Side-chain changes in a minibinder modelled against PstB 2

The target is phosphate import ATP-binding protein PstB 2, or possibly one domain of it, a member of the ABC transporter ATPase family. The site is a surface of helices and loops on which hydrophobic patches lie among charged side chains.

Target sequence: MQTQSLNQTSYVFRTENLNVYYGSNLAVKNVTLDIPARQITAFIGPSGCGKSTILRCFNRTNDLIPGARVEGKLTYHGKDLYAKEVDPVAVRRRIGMVFQKPNPFPKSIYDNVAYGPRVLGMKVDLDEVVETSLKRAALWDEVKDKLKENGQSLSGGQQQRLCIARALAVQPDVILMDEPCSALDPISTRRIEELMKELVQDYTIIIVTHNLQQAGRVSDMTAFFSVELVGSNRVGELIEFDRTEVIFNSPTKQATRDYVEGRFG

Starting binder sequence: MDLDLGPYDDEEYKKADGYFALQFIMNILSDPLEEAAEEKGLTDEDLDEIFEELFEFGEENDFEELIEYVEELL

The predicted pose of the binder on its target:
Amino acid sequence: MQTQSLNQTSYVFRTENLNVYYGSNLAVKNVTLDIPARQITAFIGPSGCGKSTILRCFNRTNDLIPGARVEGKLTYHGKDLYAKEVDPVAVRRRIGMVFQKPNPFPKSIYDNVAYGPRVLGMKVDLDEVVETSLKRAALWDEVKDKLKENGQSLSGGQQQRLCIARALAVQPDVILMDEPCSALDPISTRRIEELMKELVQDYTIIIVTHNLQQAGRVSDMTAFFSVELVGSNRVGELIEFDRTEVIFNSPTKQATRDYVEGRFG
Amino acid sequence: MDLDLGPYDDEEYKKADGYFALQFIMNILSDPLEEAAEEKGLTDEDLDEIFEELFEFGEENDFEELIEYVEELL
């Protein structure tokens, strides 16, 4: 009999023939993907392959882009995220986003972290949430004596960890990271990578990155996207998805092998 | 896990929608907004004030209201 080990694989997201349009332009086509819970999944691929476009589907951030339309099915714990009765705000409460540009609000460090819980009406001790979130973002010891200072005065690496703390404060299930280290120096990048490995024990993480070494260092699963010409349009598509070790060492698709070996990257 | 993904009370979720919209604007729209401001001759100080006003506006308003406000500022 097929055993409990197969049934114990828990998928937080499943996509079935997911397509994303911007107006009449098909940006990404036919993505079928299973994202395991409490693991780090990396999306890699060349510019314009749709990896950020797909990432933004998981918390319905694409809804905020005029003309964006999603076809197909995307389930979160078995629930269709695009069903009529689903409120995007409730989705974004559970599925957080860390963006490429460190973007602390023009508020104190404390208020950056407390803002989400306050506005969302969470029944929590704000002081405790702020401290806990900053500790989980590996920032508390650096800022605990200056919580009233403006978050924008921090270094870029500290600002990104503040943004991570802000995302954690609303107690999400999933953290989406869109090129979180592309604007950071190597030391700050390593700090974020180490942080991701600690966070994944309690959160599911999906990271979009063009840094192949980063994907290899942090992720459990890797999805490789590439670009296809459909008529005169560039359309992204999923080429291969497997354990990160397989994608980087023994991929089954020639396009994946070429990309990982640096022939196109 | 018991998932409740809405719909929720309008007033509370309006503020939450504004919170998420602010993050979108500061990250996705910041470069286009900076470009448009430069075309209009706005200074860096003018742009900082615009972002602060957007933040205050977004605390109490949803995404559609925020976008309309941005269009009025530019």
């Amino acid at each position: 009999m097929q055993t409990q080990s197969l049934n114990q694989t828990s998928y937080v997201f499943r996509t079935e023939n997911l397509n994303v349009y911007y107006g009449s332009n098909l940006a990404v086509k036919n993505v079928t993907l299973d994202i395991p819970a409490r693991q780090i999944t990396a999306f890699i691929g060349p510019s314009g392959c749709g990896k950020s476009t797909i990432l933004r589907c998981f918390n319905r951030t694409n809804d905020l882009i005029p003309g964006a339309r999603v076809e197909g099915k995307l389930t979160y714990h078995g629930k269709d995220l695009y069903a009529k009765e689903v409120d995007p705000v409730a989705v974004r409460r559970r599925i957080g986003m860390v963006f490429q540009k460190p973007n602390p609000f023009p508020k104190s460090i404390y208020d950056n972290v407390a803002y989400g819980p306050r506005v969302l009406g969470m029944k929590v001790d704000l002081d405790e949430v702020v401290e806990t979130s900053l500790k989980r973002a590996a920032l508390w010891d650096e800022v605990k004596d200056k919580l009233k200072e403006n978050g924008q005065s921090l270094s870029g690496g500290q600002q990104q960890r503040l943004c991570i703390a802000r995302a954690l404060a609303v107690q999400p299930d999933v953290i989406l990271m869109d090129e979180p280290c592309s604007a950071l120096d190597p030391i700050s990048t390593r700090r974020i990578e180490e942080l991701m490995k600690e966070l994944v024990q309690d959160y599911t993480i999906i990271i979009v990155t063009h840094n192949l070494q980063q994907a290899g260092r942090v992720s459990d699963m890797t999805a490789f996207f590439s670009v296809e010409l459909v008529g005169s349009n560039r359309v992204g598509e999923l080429i291969e998805f497997d354990r990160t070790e397989v994608i980087f060492n023994s991929p089954t698709k020639q396009a994946t092998r070429d990309y990982v070996e640096g022939r196109f990257g | 896990m018991d998932l409740d993904l809405g719909p929720y009370d309008d007033e509370e979720y309006k503020k939450a929608d504004g919170y998420f919209a602010l993050q979108f604007i500061m990250n996705i729209l910041s470069d286009p907004l900076e470009e448009a401001a430069e075309e209009k001759g706005l200074t860096d100080e003018d742009l900082d004030e615009i972002f602060e006003e957007l933040f205050e506006f977004g605390e109490e308003n949803d995404f559609e209201e925020l976008i309309e406000y941005v269009e009025e500022l530019l």

The binder has 74 residues, forming an N-terminal loop and three helices. Its loop initially lies along target Y76, H77 and V86–R94. Helix 1 crosses target V89, F105 and F99, helix 2 meets target K107 and Y115, and helix 3 reaches target L64.

All structures and binding verdicts here come from computation, not from experiment. Each mutant is made from, and compared with, the best binder so far, called the working design. Changes always refer to binder residues.

1. L3V+E12H+F20L is predicted to be neutral and is not kept. In the loop, V3 preserves the packing on target Y76 and H77. In helix 1, H12 gains a hydrogen bond to the backbone of target V119, while L20 keeps target R92 but no longer covers V89 or R93. Gain and loss may offset each other.

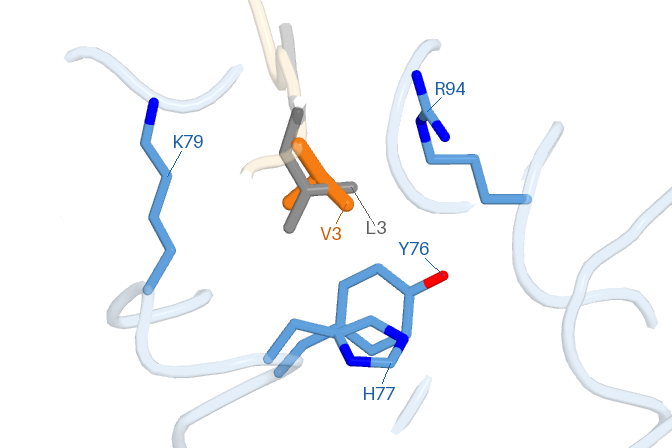
L3V beside target Y76, H77, K79 and R94, with the old side chain in gray, the new one in orange and target residues in blue. Dashes in these pictures mark polar contacts in a single prediction; the text counts only contacts that most of the models share.

2. Y19S+N27I is predicted to be deleterious. In the working design, Y19 of helix 1 lies against target F105, Y115 and G116, and N27 against target F99. The mutant cannot be placed reliably on the target. Removing a ring from an aromatic patch is a plausible cause, although N27I may contribute.

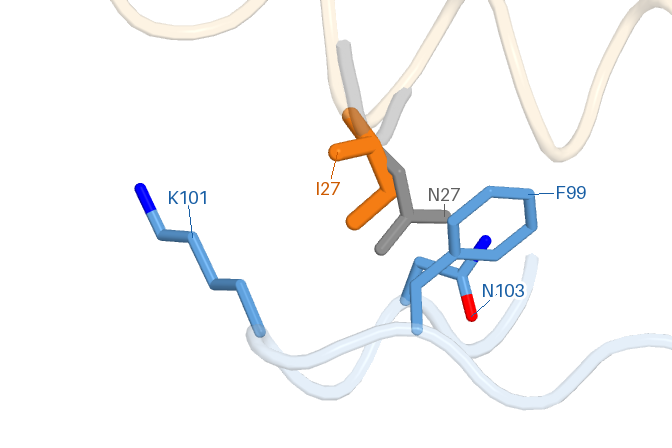
N27I near target F99, K101 and N103.

3. F20S alone is predicted to be deleterious. The F20 ring in helix 1 covers target V89, R92 and R93, and with serine the binding mode becomes uncertain. Since leucine is tolerated in mutant 1, this position probably needs hydrophobic bulk, suited to valine and the aliphatic stems of arginines, more than aromaticity.

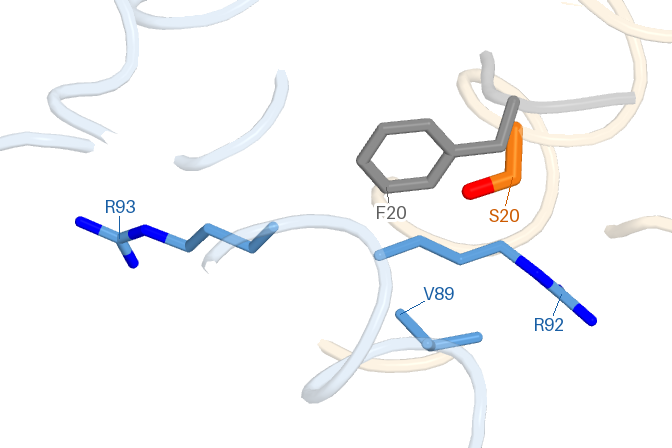
F20S near target V89, R92 and R93.

4. For D17S+F55I, the predicted effect is neutral, and the working design stands. S17 in helix 1 gives up the salt bridge to target R92 and only grazes V89. I55 in helix 2 retains target F105, P106 and Y115 but loses K107. Neither the salt bridge nor the ring appears essential.

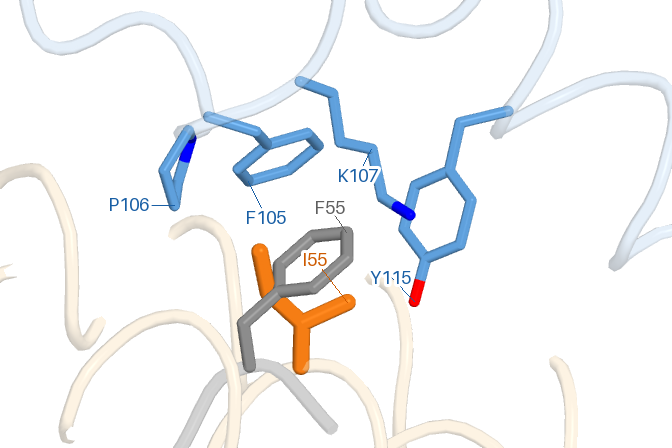
F55I with target F105, P106, K107 and Y115.

5. L3M+G6R+F24M is predicted to be neutral and is set aside. M3 exchanges target H77 for V91 while keeping Y76, and R6 merely brushes target D87. In helix 1, M24 holds target T61 and L64 but loses I65. The loop seems able to rearrange at little net cost.

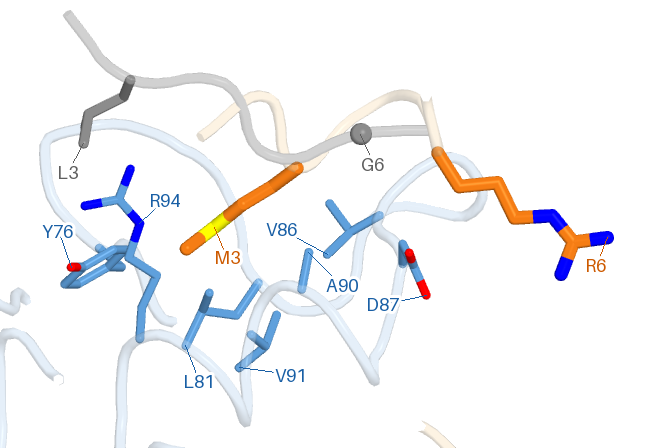
L3M and G6R near target Y76, V86, D87 and V91, with the old binder superimposed on the new pose.

6. D4S is predicted to be beneficial and gives a new working design. A backbone hydrogen bond to target R94 disappears, and S4 sits in slight contact with target E85, D87 and A90. Binder L3 shifts from target H77 to V86, binder Y13 gains a hydrogen bond to target D87, and binder F24 reaches target F99. Removing a negative charge may let the loop settle beside this acidic stretch.

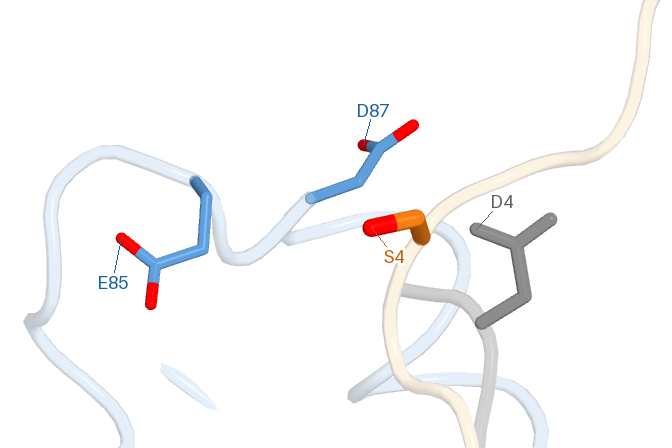
D4S beside target E85 and D87, with the old binder superimposed on the new pose.

7. Y13A+F24M+E34G, all in helix 1, is predicted to be deleterious. No dependable pose remains. Beforehand, Y13 contacts target D87 and V89, F24 covers target T61, L64, I65 and F99, and E34 pairs with target K101. F24M is tolerated in mutant 5, so suspicion falls more on the truncations to alanine and helix-weakening glycine, though neither is isolated.

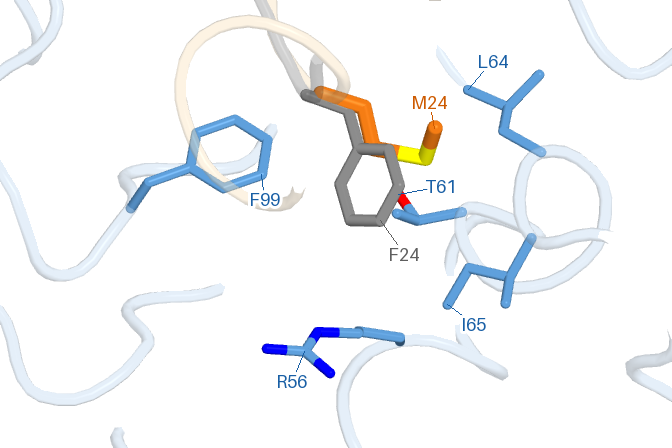
F24M among target R56, T61, L64, I65 and F99.

8. The combination Y13R+D17S+F55M is predicted to be beneficial and is carried forward. R13 replaces the hydrogen bond to target D87 with a salt bridge and still packs on V89, from which S17 largely withdraws. M55 keeps only target Y115, but binder F51 now meets target F105, and binder D48 takes over from E59 in pairing with target K107. The charge match at D87 is an attractive explanation, although helix 2 also rearranges its contacts.

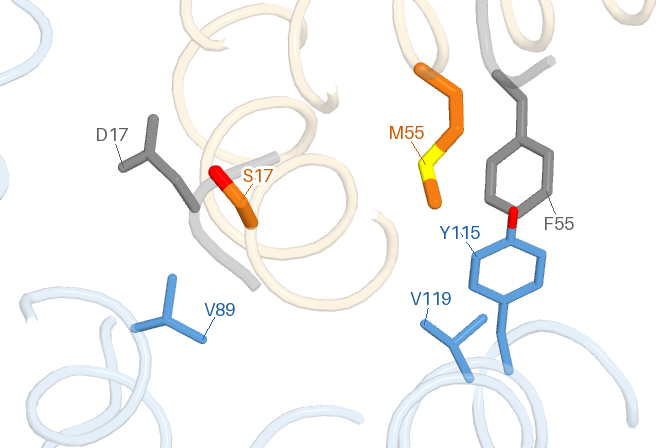
F55M and D17S near target V89, Y115 and V119, with the old binder superimposed on the new pose.

9. L22F+F24Y+E64Q is predicted to be deleterious and is dropped. F22 touches target F105 as leucine does, Y24 keeps target T61, L64, I65 and F99, and position 64 in helix 3 has no persistent contact either way. The contacts do not explain the loss, though a hydroxyl may be unwelcome in the largely nonpolar patch around position 24.

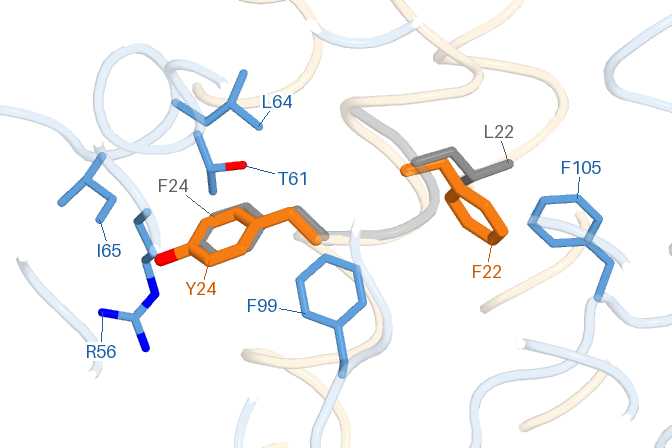
F24Y and L22F with target T61, L64, I65, F99 and F105.

10. M26I+N27F+F63I is predicted to be deleterious. Yet contact increases: I26 settles on target N103 and F105, F27 extends from target F99 to Q100, K101 and N103, and I63 in helix 3 meets target L64 and P66. The added packing does not account for the result. One possibility is that β-branched isoleucine fits helix 1 less well than flexible methionine.

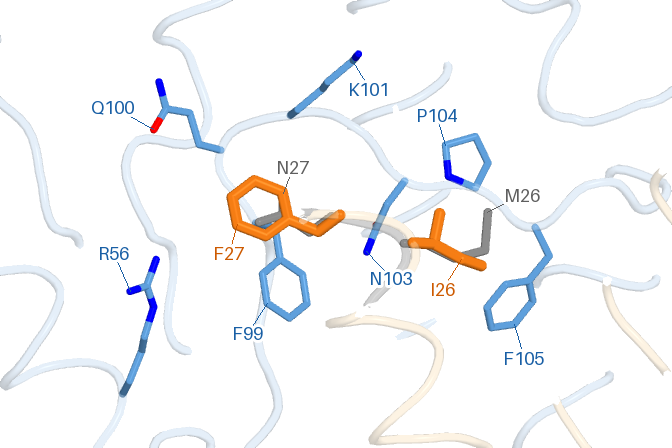
N27F and M26I along target F99, Q100, K101, N103 and F105.

11. D48S+E52D is predicted to be beneficial, and both changes enter the working design. The original helix 2 carboxylates each form a salt bridge with target K107. Afterwards D52 maintains its bridge, while S48 hydrogen-bonds to the lysine and packs against it. An acid with a neutral partner may satisfy this charge with less repulsion along the helix.

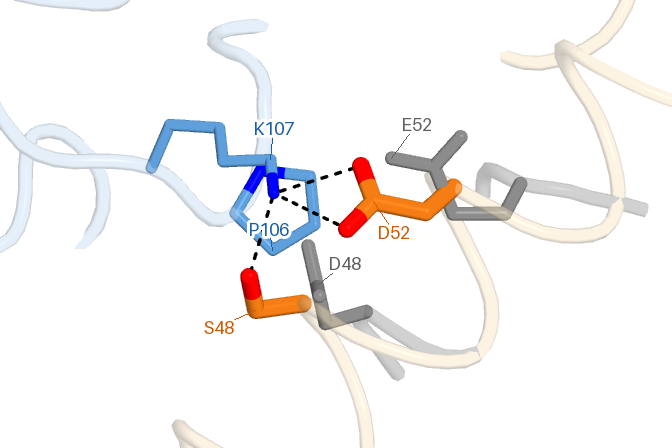
D48S and E52D beside target P106 and K107.

12. Y19S+M55F is predicted to be strongly deleterious. Before the changes, Y19 spans target F105, Y115, G116 and V119, and M55 rests on Y115. Afterwards no trustworthy pose emerges. Phenylalanine at 55 is compatible with earlier working designs, whereas both mutants carrying Y19S lose their pose, which points to Y19 as an anchor.

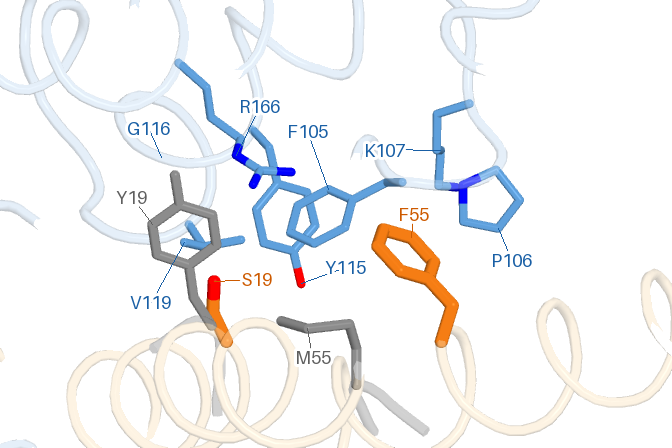
Y19S and M55F near target F105, Y115, G116 and V119.

13. A large deleterious effect is predicted for N27Y+S30P+F63W. Y27 adds target Q100 to F99, and W63 spreads from target L64 onto I65 and P66. However, P30 all but loses the serine's contact with target K101, and the salt bridge from binder E34 to that lysine vanishes. Proline lacks a backbone amide hydrogen and may distort helix 1, though the larger rings could share the blame.

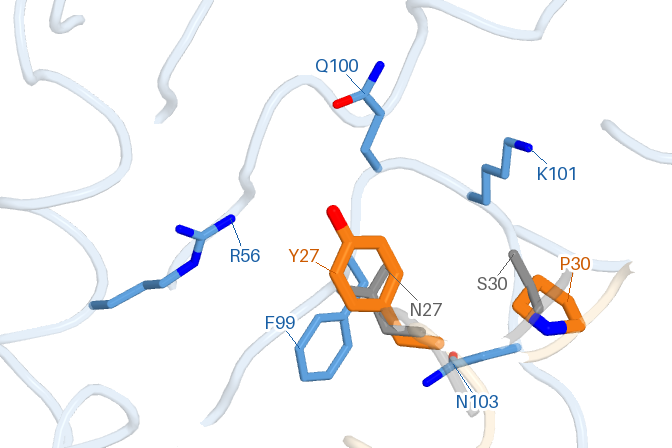
N27Y and S30P near target F99, Q100, K101 and N103.

14. Q23E+N27F is predicted to be beneficial and becomes the working design. E23 in helix 1 keeps the backbone hydrogen bond to target N103 and the packing on F105, and turns simple contact with target R166 into a salt bridge. F27 covers target F99, K101 and N103. Charge pairing and aromatic packing may both help, despite the loss of the salt bridge between binder E34 and target K101. N27F also occurs in mutant 10, so it does not guarantee a gain.

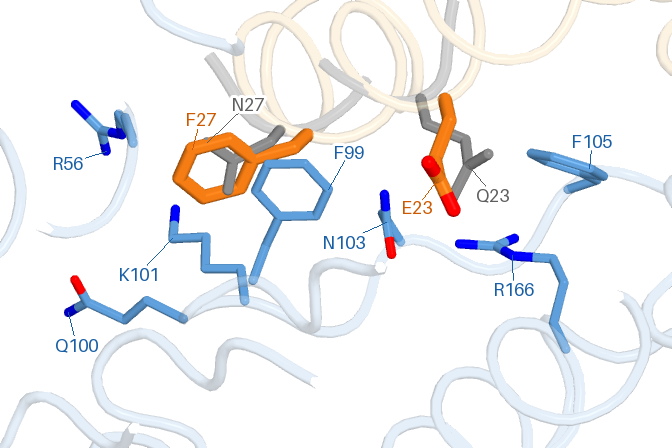
Q23E and N27F with target F99, K101, N103, F105 and R166.

15. L5Y+F63I is predicted to be beneficial and is retained. L5 lies on target Y76, V86 and R94, whereas Y5 lies on D87, V89 and A90. Binder L3 gains target V91 and a backbone-to-backbone hydrogen bond with target D87. I63 packs on target L64 just as phenylalanine does, so the reseated loop is the likelier source of the gain.

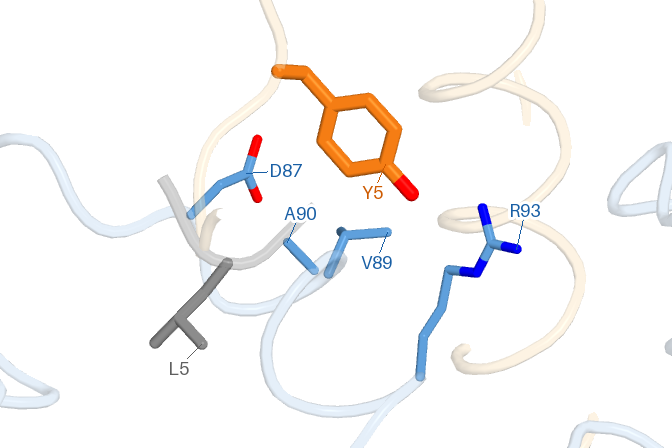
L5Y near target D87, V89, A90 and R93, with the old binder superimposed on the new pose.

16. The helix 1 changes E12T+A16L+L29F are predicted to be beneficial and are adopted together. A16 scarcely reaches target V89 and L120, but L16 packs on both and on V119. T12 forfeits a salt bridge to target R93, and position 29 stays without lasting target contact. Filling the hydrophobic gap at 16 probably helps most, although binder Y8 also gains target A90 and L120.

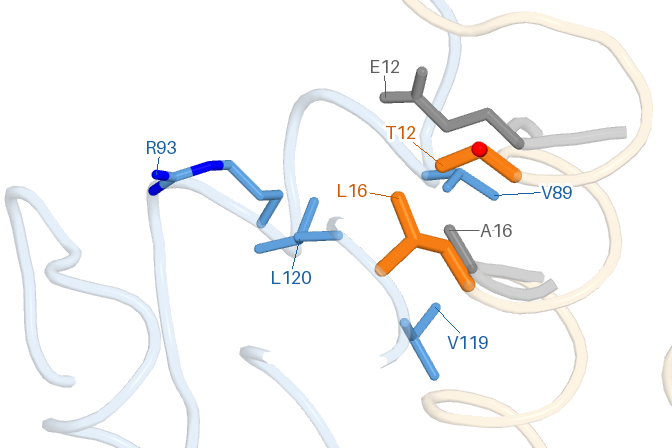
A16L and E12T with target V89, R93, V119 and L120.

17. F27Y+F51Y is predicted to be deleterious, leaving the working design unchanged. Y27 keeps target F99 and K101 but loses N103. Y51 in helix 2 keeps target F105, P106 and K107 but loses Y115. The added hydroxyls may displace the rings or be costly to bury, and their separate effects are unresolved.

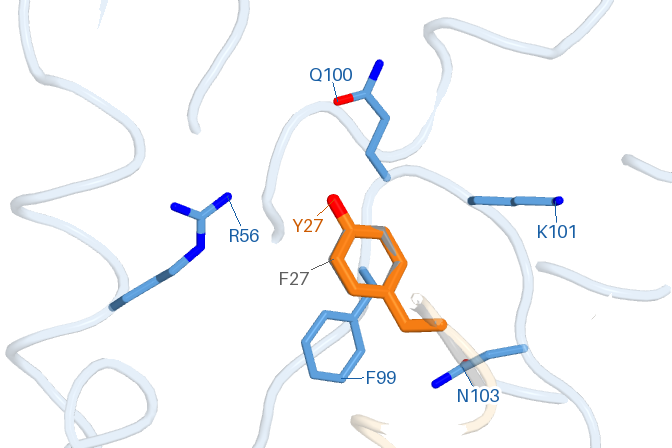
F27Y near target F99, Q100, K101 and N103.

The best design overall is mutant 16, which accumulates the changes of mutants 6, 8, 11, 14, 15 and 16. It is predicted to bind far better than the starting binder, with a confidently modelled interface.

Final binder sequence: MDLSYGPYDDETRKKLSGYFALEFIMFIFSDPLEEAAEEKGLTDEDLSEIFDELMEFGEENDIEELIEYVEELL

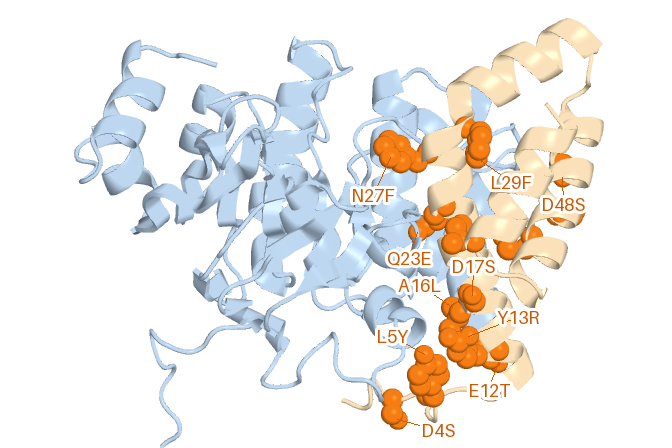
The final complex, with the target in pale blue, the binder in pale orange and side chains that differ from the start as orange spheres.

The predictions favor a hydrophobic face on helix 1. Binder Y19 lies against target F105 and Y115, a bulky nonpolar residue at 20 covers target V89, R92 and R93, and leucine at 16 reaches target V119 and L120. Phenylalanines at 24, 27 and 51 suit the patches around target L64, F99 and F105, respectively. Binder positions 55 and 63 accept smaller hydrophobic residues.

Around this core, the favored designs match the target's charges: binder R13 with target D87, binder E23 with target R166, and binder S48 and D52 with target K107. In the loop, they carry neutral serine at 4 and tyrosine at 5 beside target E85–D87.

The predictions argue against serine at binder positions 19 and 20. Less certainly, because these changes occur only in combination, they disfavor alanine at 13, isoleucine at 26, proline at 30, glycine at 34, and tyrosine at 24, 27 or 51. Extra contact alone does not ensure better predicted binding.